# Editing an antibody Fv against a DNA-binding phage protein

Target, a DNA-binding phage protein (possibly one domain of it): MDEALKQMLEQFEAGLRLKAVSVVRQISDETIVYPAELNKKQISKMFGIDPTTFDARFNSHKDFPRIETGGREKYPRDAALKWYNENYMRTGV

Starting Fv, with residues numbered sequentially along each chain: VH: QVQLVQSGAEVKKPGSSVKVSCKASGYTFTSYYINWVRQAPGQGLEWMGEINIQLGIAYYNEKFKAKATITADKSTSTAYMELSSLRSEDTAVYYCARQLPEDDITIGYWGQGTTVTVSS VL: DIQMTQSPSSLSASVGDRVTITCRASQDVRKDLNWYQQKPGKAPKLLIYYASSLKSGVPSRFSGSGSGTDFTFTISSLQPEDIATYFCQQDYGLTWTFGGGTKVEIK

Predicted starting complex, target first:
Amino acid sequence: MDEALKQMLEQFEAGLRLKAVSVVRQISDETIVYPAELNKKQISKMFGIDPTTFDARFNSHKDFPRIETGGREKYPRDAALKWYNENYMRTGV
Amino acid sequence: QVQLVQSGAEVKKPGSSVKVSCKASGYTFTSYYINWVRQAPGQGLEWMGEINIQLGIAYYNEKFKAKATITADKSTSTAYMELSSLRSEDTAVYYCARQLPEDDITIGYWGQGTTVTVSS
Amino acid sequence: DIQMTQSPSSLSASVGDRVTITCRASQDVRKDLNWYQQKPGKAPKLLIYYASSLKSGVPSRFSGSGSGTDFTFTISSLQPEDIATYFCQQDYGLTWTFGGGTKVEIK
Repeated sequence: MDEALKQMLEQFEAGLRLKAVSVVRQISDETIVYPAELNKKQISKMFGIDPTTFDARFNSHKDFPRIETGGREKYPRDAALKWYNENYMRTGV
Repeated sequence: QVQLVQSGAEVKKPGSSVKVSCKASGYTFTSYYINWVRQAPGQGLEWMGEINIQLGIAYYNEKFKAKATITADKSTSTAYMELSSLRSEDTAVYYCARQLPEDDITIGYWGQGTTVTVSS
Repeated sequence: DIQMTQSPSSLSASVGDRVTITCRASQDVRKDLNWYQQKPGKAPKLLIYYASSLKSGVPSRFSGSGSGTDFTFTISSLQPEDIATYFCQQDYGLTWTFGGGTKVEIK
């Protein structure tokens, strides 16, 4: 009884560690590939689309996160991902 | 001062390959992409592709994807472009180029060019 | 690919003349358009980026304007050292493309 419970807890704990490592690896890979502030080519590649599609589906929204620089627009990576997660249904046509 | 110094002119036979080098100095090599642009005799400019030096990931103009391989060596601050299965229409001047610091898209610094001549 | 059509293909003008070159994109490229000068046997030299921004160290007689599909490059007063071929280039798309070039000569 006590041995079976210990084994179950150890297996559960190992499963949690594997999941945590997977989540950290995913976050790290996203951070490594794209800088904190993206240009339009970079953010388009991040979303797997071309710049024309990016402008039509994402950048067309007044509340889409962007940074005005006096020149080319920059886009905050993490805010853009958060906006997409919260607003993906608004990005159609 | 930013400098991009390319390898010397090459004369090659059809079917062979060539590897052009681009030695960078005067800046942190991993902080900027390197672009490759070609110019055939008497013709305009064609963008061939770019490489993210930090990650070692190249992005290609589809036209050149089967022809060119873009790489970099961080330890020597040198970018490379290898052209395979050379044909006479591959005769051109090949330039490496780097982005401006003010605008991380715009190509603003150019190597001197490498002439590759393919003839039998 | 986004095609860039440059006109004229060549022009001849006197020292002091105002020179105008146009570039038309096959689709809206916003302001993502650059202008380069190339002299024979030399690499291209950036003059104007983001449609109208003058690169540091470039003489103020060079200027650019436009957005969307229609762009203009101007030399306000042509100088002998401005004999060259000029190219527009879009960097809006994933694949970047150049115009065919405009040869500028002195009469």

All structures and binding changes here were computed for each variant, and none was measured.

## Candidate 1

The edits were heavy-chain p.Tyr33Ser + p.Thr106Lys. Tyr33, in CDR-H1, only grazed target Gln42, while Thr106, in CDR-H3, hydrogen-bonded to target Arg72.

The candidate was predicted to bind far worse than the starting design, which remained the reference. No reliable pose emerged. A lysine beside Arg72 could have replaced a hydrogen bond with charge repulsion, but neither edit was tested alone.

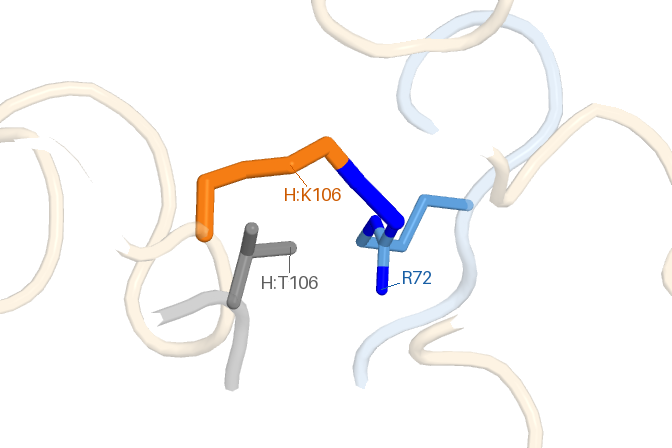
Heavy-chain p.Thr106Lys beside target Arg72, with the old side chain in gray, the new one in orange and target residues in blue. The close-ups each come from a single predicted structure, whose polar contacts are dashed; the description keeps to bonds found in a majority of the models.

## Candidate 2

Light-chain p.Asp32Trp changed a CDR-L1 residue that formed a salt bridge with target Arg72.

Predicted binding was far worse, and the edit was dropped. The Fv could not be placed with confidence. Tryptophan is bulky and uncharged, so the lost salt bridge, crowding or both probably caused the decline.

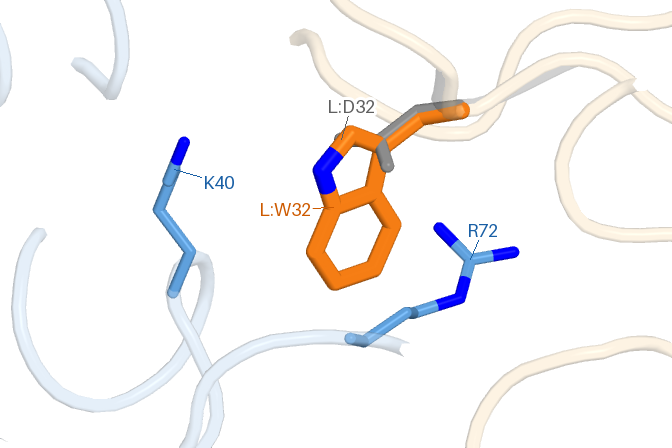
Light-chain p.Asp32Trp laid onto the reference pose, with target Lys40 and Arg72.

## Candidate 3

Heavy-chain p.Ile105Glu put an acid in CDR-H3, where isoleucine had packed against target Asn39 and Arg72.

This candidate was predicted to bind worse and was set aside. Glu105 kept that packing and added a salt bridge to target Arg72 and a hydrogen bond to the backbone of target Lys40, while heavy-chain Leu55 lost touch with target Ile32. The contacts do not readily explain the result. Arg72 already paired with heavy-chain Asp103 and light-chain Asp32 and Asp91, so another acid may have cost more in repulsion and lost hydration than it returned.

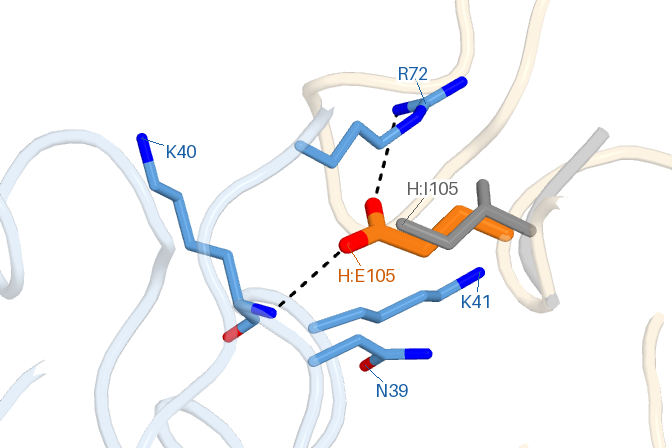
Heavy-chain p.Ile105Glu with target Asn39, Lys40, Lys41 and Arg72.

## Candidate 4

Heavy-chain p.Asp103Ala + p.Asp104Glu came with light-chain p.Tyr50Phe. In CDR-H3, Asp103 packed and paired with target Arg72, while Asp104 hydrogen-bonded to target Asn39 and paired with target Lys74. Tyr50, in CDR-L2, lay against target Gly71 and Arg72 and hydrogen-bonded to the Gly71 backbone.

The combination was predicted to bind far worse, leaving the reference unchanged. It gave no dependable pose. Removing a charge, lengthening an acid and deleting a hydroxyl could each have disturbed this polar patch.

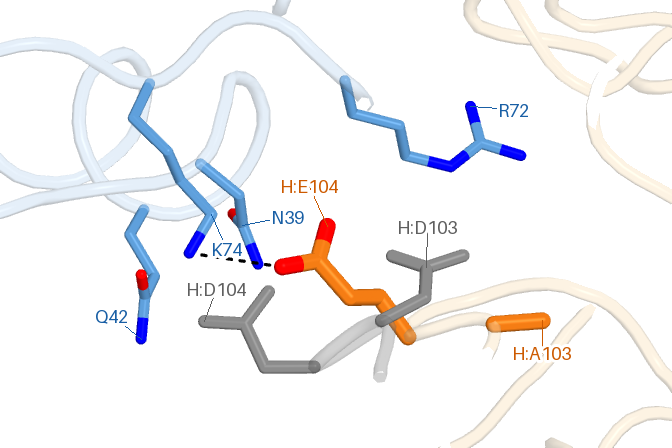
Heavy-chain p.Asp103Ala + p.Asp104Glu with target Asn39, Gln42, Arg72 and Lys74.

## Candidate 5

Light-chain p.Tyr92Ser removed a ring from CDR-L3. The tyrosine had rested on target Pro51 and Thr52, hydrogen-bonding to the Pro51 backbone and to target Asp55.

With serine, the Fv was predicted to bind worse, so tyrosine stayed. Ser92 hydrogen-bonded to target Lys40 instead. Light-chain Asp32 gained a salt bridge to that lysine but came close to the like-charged target Asp55, and light-chain Gln27 and Leu94 lost hydrogen bonds. Serine was probably too small to cover the helical surface at Pro51 and Thr52.

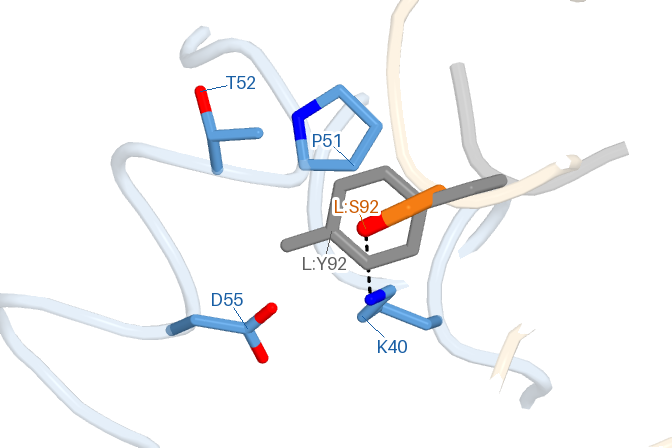
Light-chain p.Tyr92Ser with target Lys40, Pro51, Thr52 and Asp55.

## Candidate 6

Heavy-chain p.Tyr33Phe accompanied light-chain p.Tyr50His. The heavy-chain tyrosine had brushed target Gln42, and the light-chain one had covered target Gly71 and Arg72, with a hydrogen bond to the Gly71 backbone.

The pair was predicted to bind far worse and was discarded. No trustworthy pose was found. The smaller histidine ring may have covered the target loop poorly, although the heavy-chain edit could also have contributed.

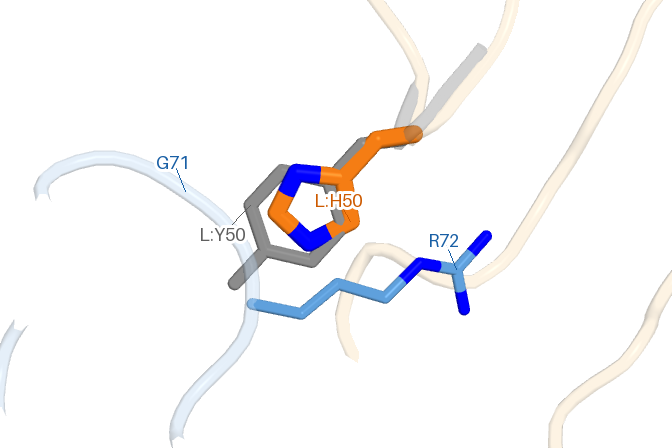
Light-chain p.Tyr50His with target Gly71 and Arg72.

## Candidate 7

Heavy-chain p.Asp104Glu was now tested alone. The aspartate had packed against and hydrogen-bonded to target Asn39 and formed a salt bridge with target Lys74.

The candidate was predicted to bind worse, and the reference held. Glu104 kept only a hydrogen bond from its backbone to Asn39. Across the interface, light-chain Tyr92 lost its contacts with target Pro51. Since the charge was unchanged, the extra methylene probably put the carboxylate out of register with its partners.

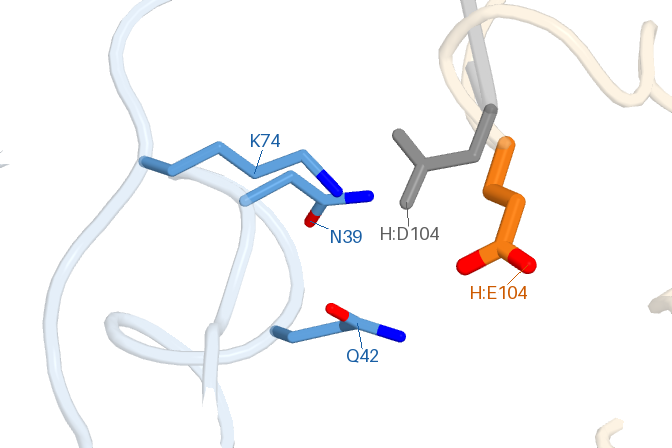
Heavy-chain p.Asp104Glu with target Asn39, Gln42 and Lys74.

## Candidate 8

Heavy-chain p.Ile105Tyr was combined with light-chain p.Asp91Thr + p.Leu94Phe in CDR-L3. Ile105 touched target Asn39 and Arg72, and Asp91 paired with that arginine. Leu94 nestled among target Lys41, Lys45, Asp50 and Pro51, its backbone hydrogen-bonding to Lys41.

Binding was predicted to be far worse, and none of the edits was kept. Without a credible pose, crowding by the new rings and loss of the salt bridge were both plausible causes.

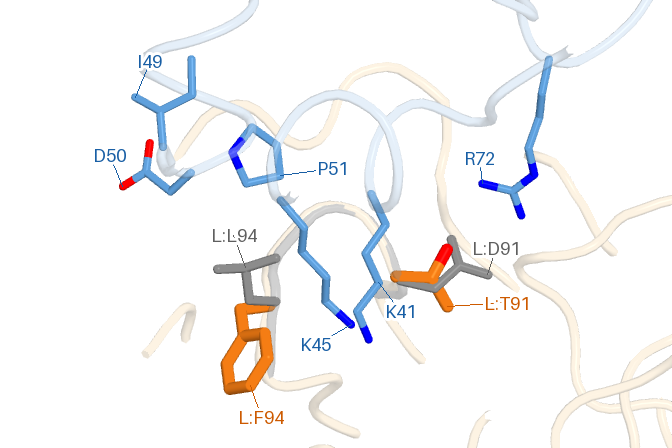
Light-chain p.Asp91Thr + p.Leu94Phe laid onto the reference pose, with target Lys41, Lys45, Asp50, Pro51 and Arg72.

## Candidate 9

Light-chain p.Tyr50Trp enlarged the ring that packed against target Gly71 and Arg72 and hydrogen-bonded to the Gly71 backbone.

This candidate was predicted to bind better and became the reference. Trp50 gave up the hydrogen bond but extended its packing to target Gly70. Glycines leave the backbone exposed, and arginine stacks well on aromatic rings, so the broad indole probably suited this loop.

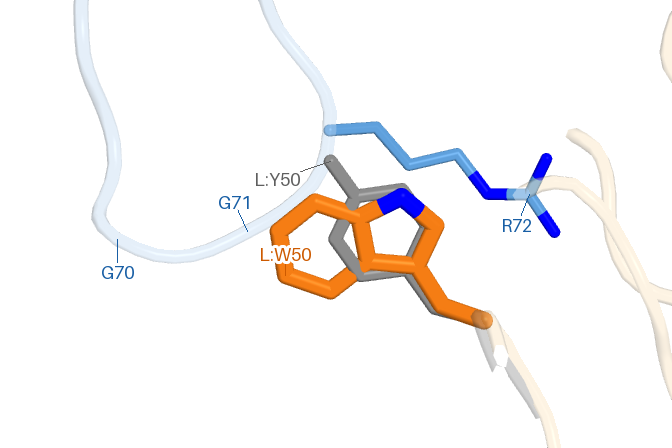
Light-chain p.Tyr50Trp with target Gly70, Gly71 and Arg72.

## Candidate 10

The edits were heavy-chain p.Asp103Ser and light-chain p.Gly93Ala + p.Leu94Ser. Asp103 paired with target Arg72, Gly93 skimmed target Lys41 and Pro51, and Leu94 packed among target Lys41, Lys45, Asp50 and Pro51.

Predicted to bind far worse, the candidate did not displace the Trp50 reference. Its pose was unresolved. The lost salt bridge, reduced nonpolar packing or a less flexible CDR-L3 could each have been responsible.

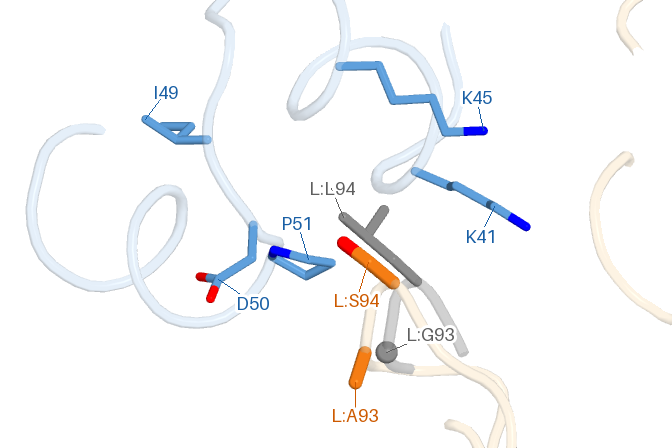
Light-chain p.Gly93Ala + p.Leu94Ser with target Lys41, Lys45, Asp50 and Pro51.

## Candidate 11

Heavy-chain p.Tyr33Glu came with light-chain p.Tyr92Phe. Tyr33 had only marginal contact with target Gln42. Tyr92 lay on target Pro51 and Thr52 and hydrogen-bonded to target Asp55.

Together they were predicted to bind better, and both entered the reference. Glu33 still only grazed Gln42, while Phe92 kept the packing without the hydrogen bond. Alongside candidate 5, this suggested that the ring mattered more than its hydroxyl. The contacts did not explain the gain, though Glu33 may have complemented the target's nearby lysines.

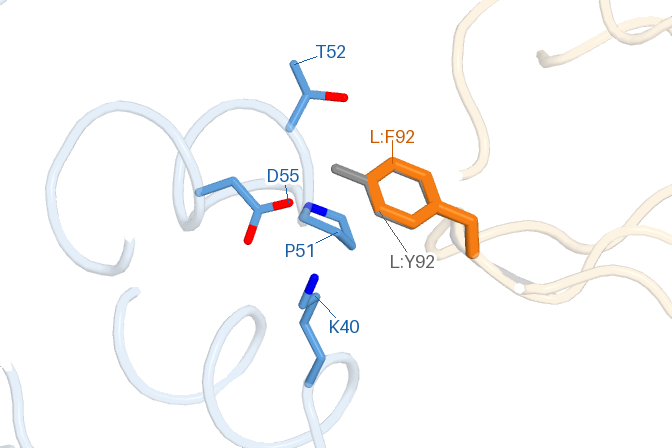
Light-chain p.Tyr92Phe with target Lys40, Pro51, Thr52 and Asp55.

## Candidate 12

Light-chain p.Trp50Tyr + p.Trp96Asp restored the original ring over target Gly71 and Arg72 and replaced a CDR-L3 tryptophan that packed against target Lys41.

The candidate was predicted to bind about as well as the reference, which kept both tryptophans. The pose shifted, with Tyr50 still on Gly71 and Arg72. Asp96 formed a salt bridge with Lys41, and the backbones of light-chain Asp91 and Gly93 hydrogen-bonded to that lysine. Heavy-chain Glu50 and light-chain Leu94 lost their contacts with it. Lys41 appeared to have traded partners, although opposing effects of the two edits could also have cancelled.

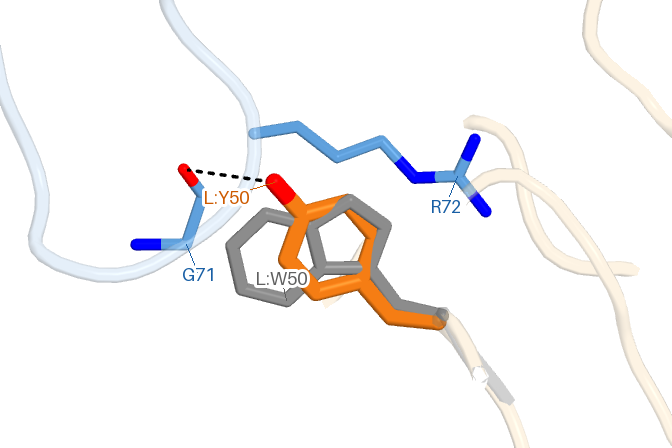
Light-chain p.Trp50Tyr with target Gly71 and Arg72, the reference binder laid onto the new pose.

## Candidate 13

Heavy-chain p.Asp103Leu joined light-chain p.Leu94Tyr + p.Trp96Gly. Asp103 paired with target Arg72. Leu94 and Trp96 both packed against target Lys41, with Leu94 also reaching target Lys45, Asp50 and Pro51.

The prediction was for far worse binding, so the reference stood. No convincing pose remained. Disturbing the surroundings of Arg72 and Lys41 at once may have been too much, but no single edit could be blamed.

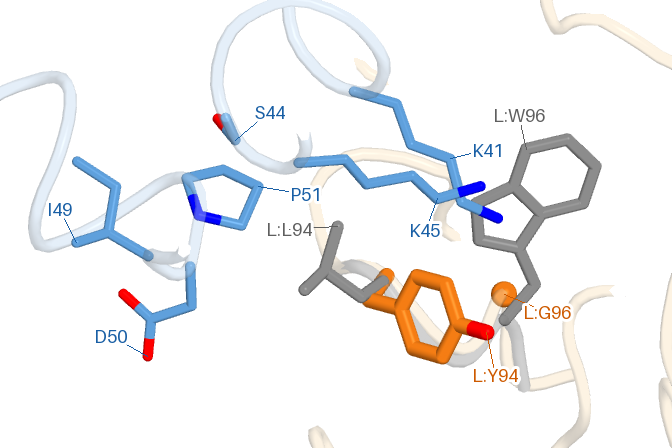
Light-chain p.Leu94Tyr + p.Trp96Gly laid onto the reference pose, with target Lys41, Lys45, Asp50 and Pro51.

## Candidate 14

The edits were heavy-chain p.Asn52Met + p.Leu55Ala + p.Ile105Thr. In CDR-H2, Asn52 had no consistent target contact, and Leu55 touched target Ile32 and Val33. Ile105 packed against target Asn39 and Arg72.

This combination was predicted to bind better and was carried forward whole. Met52 reached target Tyr34, Ala55 kept Val33, and Thr105 kept Arg72. Heavy-chain Glu33 now hydrogen-bonded to target Gln42, and heavy-chain Glu50 packed against target Lys41. Methionine may have added useful nonpolar contact while the smaller side chains let the heavy chain settle, but their contributions were not separated.

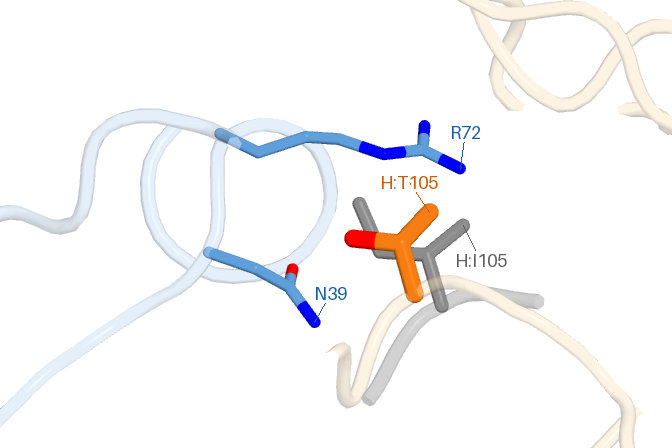
Heavy-chain p.Ile105Thr with target Asn39 and Arg72.

## Candidate 15

Light-chain p.Asp32Lys + p.Asn34Thr + p.Trp50Val altered residues around target Arg72. Asp32 formed a salt bridge with it, Asn34 in CDR-L1 brushed it, and Trp50 covered both it and target Gly71.

The candidate was predicted to bind far worse and was not adopted. None of the new residues held a consistent target contact, and heavy-chain Asp103 and Thr105 lost their salt bridge and packing with Arg72, respectively. Reversing a charge and removing the ring probably dismantled the arginine's pocket.

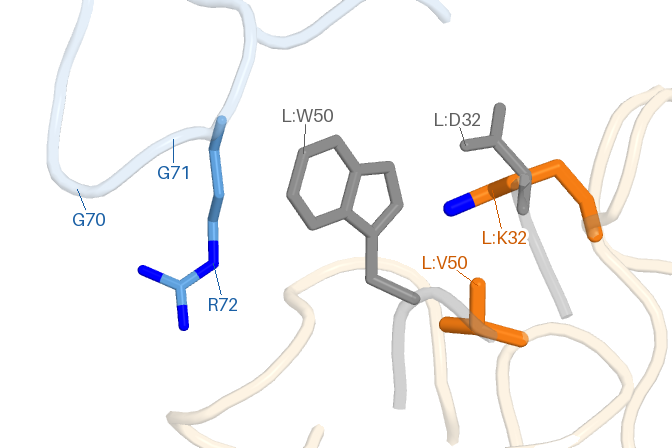
Light-chain p.Asp32Lys + p.Trp50Val with target Gly70, Gly71 and Arg72.

## The best design and what the target wants

Candidate 14 was the best overall: VH: QVQLVQSGAEVKKPGSSVKVSCKASGYTFTSYEINWVRQAPGQGLEWMGEIMIQAGIAYYNEKFKAKATITADKSTSTAYMELSSLRSEDTAVYYCARQLPEDDTTIGYWGQGTTVTVSS VL: DIQMTQSPSSLSASVGDRVTITCRASQDVRKDLNWYQQKPGKAPKLLIYWASSLKSGVPSRFSGSGSGTDFTFTISSLQPEDIATYFCQQDFGLTWTFGGGTKVEIK

It carried heavy-chain p.Tyr33Glu + p.Asn52Met + p.Leu55Ala + p.Ile105Thr and light-chain p.Tyr50Trp + p.Tyr92Phe. It was predicted to bind far better than the starting design, with a confidently modelled interface.

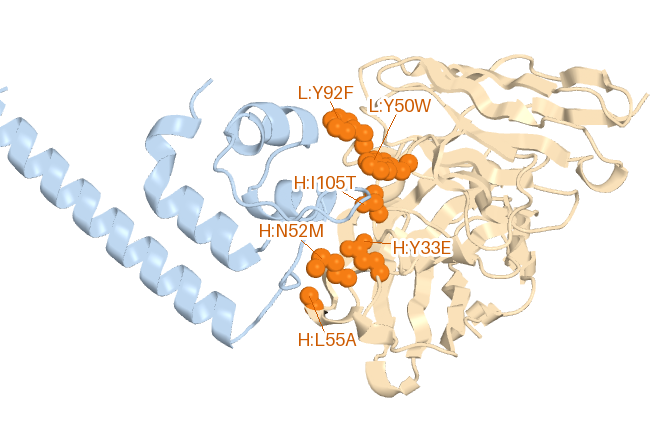
The whole final complex, with the target in pale blue, the binder in pale orange and side chains that differ from the start as orange spheres.

The predictions favored enclosing target Arg72 with aspartates at heavy-chain 103 and light-chain 32 and 91, a hydrogen bond from heavy-chain Thr106, and a broad ring at light-chain 50, preferably tryptophan. Target Asn39 and Lys74 suited the short reach of heavy-chain Asp104.

Along the target's helices, the favored design paired heavy-chain Glu50 with target Lys41 and Lys45, packed light-chain Leu94 and Trp96 against Lys41, and laid an aromatic ring at light-chain 92 over target Pro51 and Thr52. Heavy-chain Glu33 at target Gln42, Met52 at target Tyr34, Ala55 at target Val33 and the small, neutral Thr105 were supported only in combinations.

The predictions argued against adding another acid at heavy-chain 105, lengthening heavy-chain Asp104 or shrinking light-chain 92 to serine. Every candidate that removed an acid from around target Arg72 or replaced light-chain Leu94 was predicted to bind far worse, although only light-chain p.Asp32Trp tested such a change alone.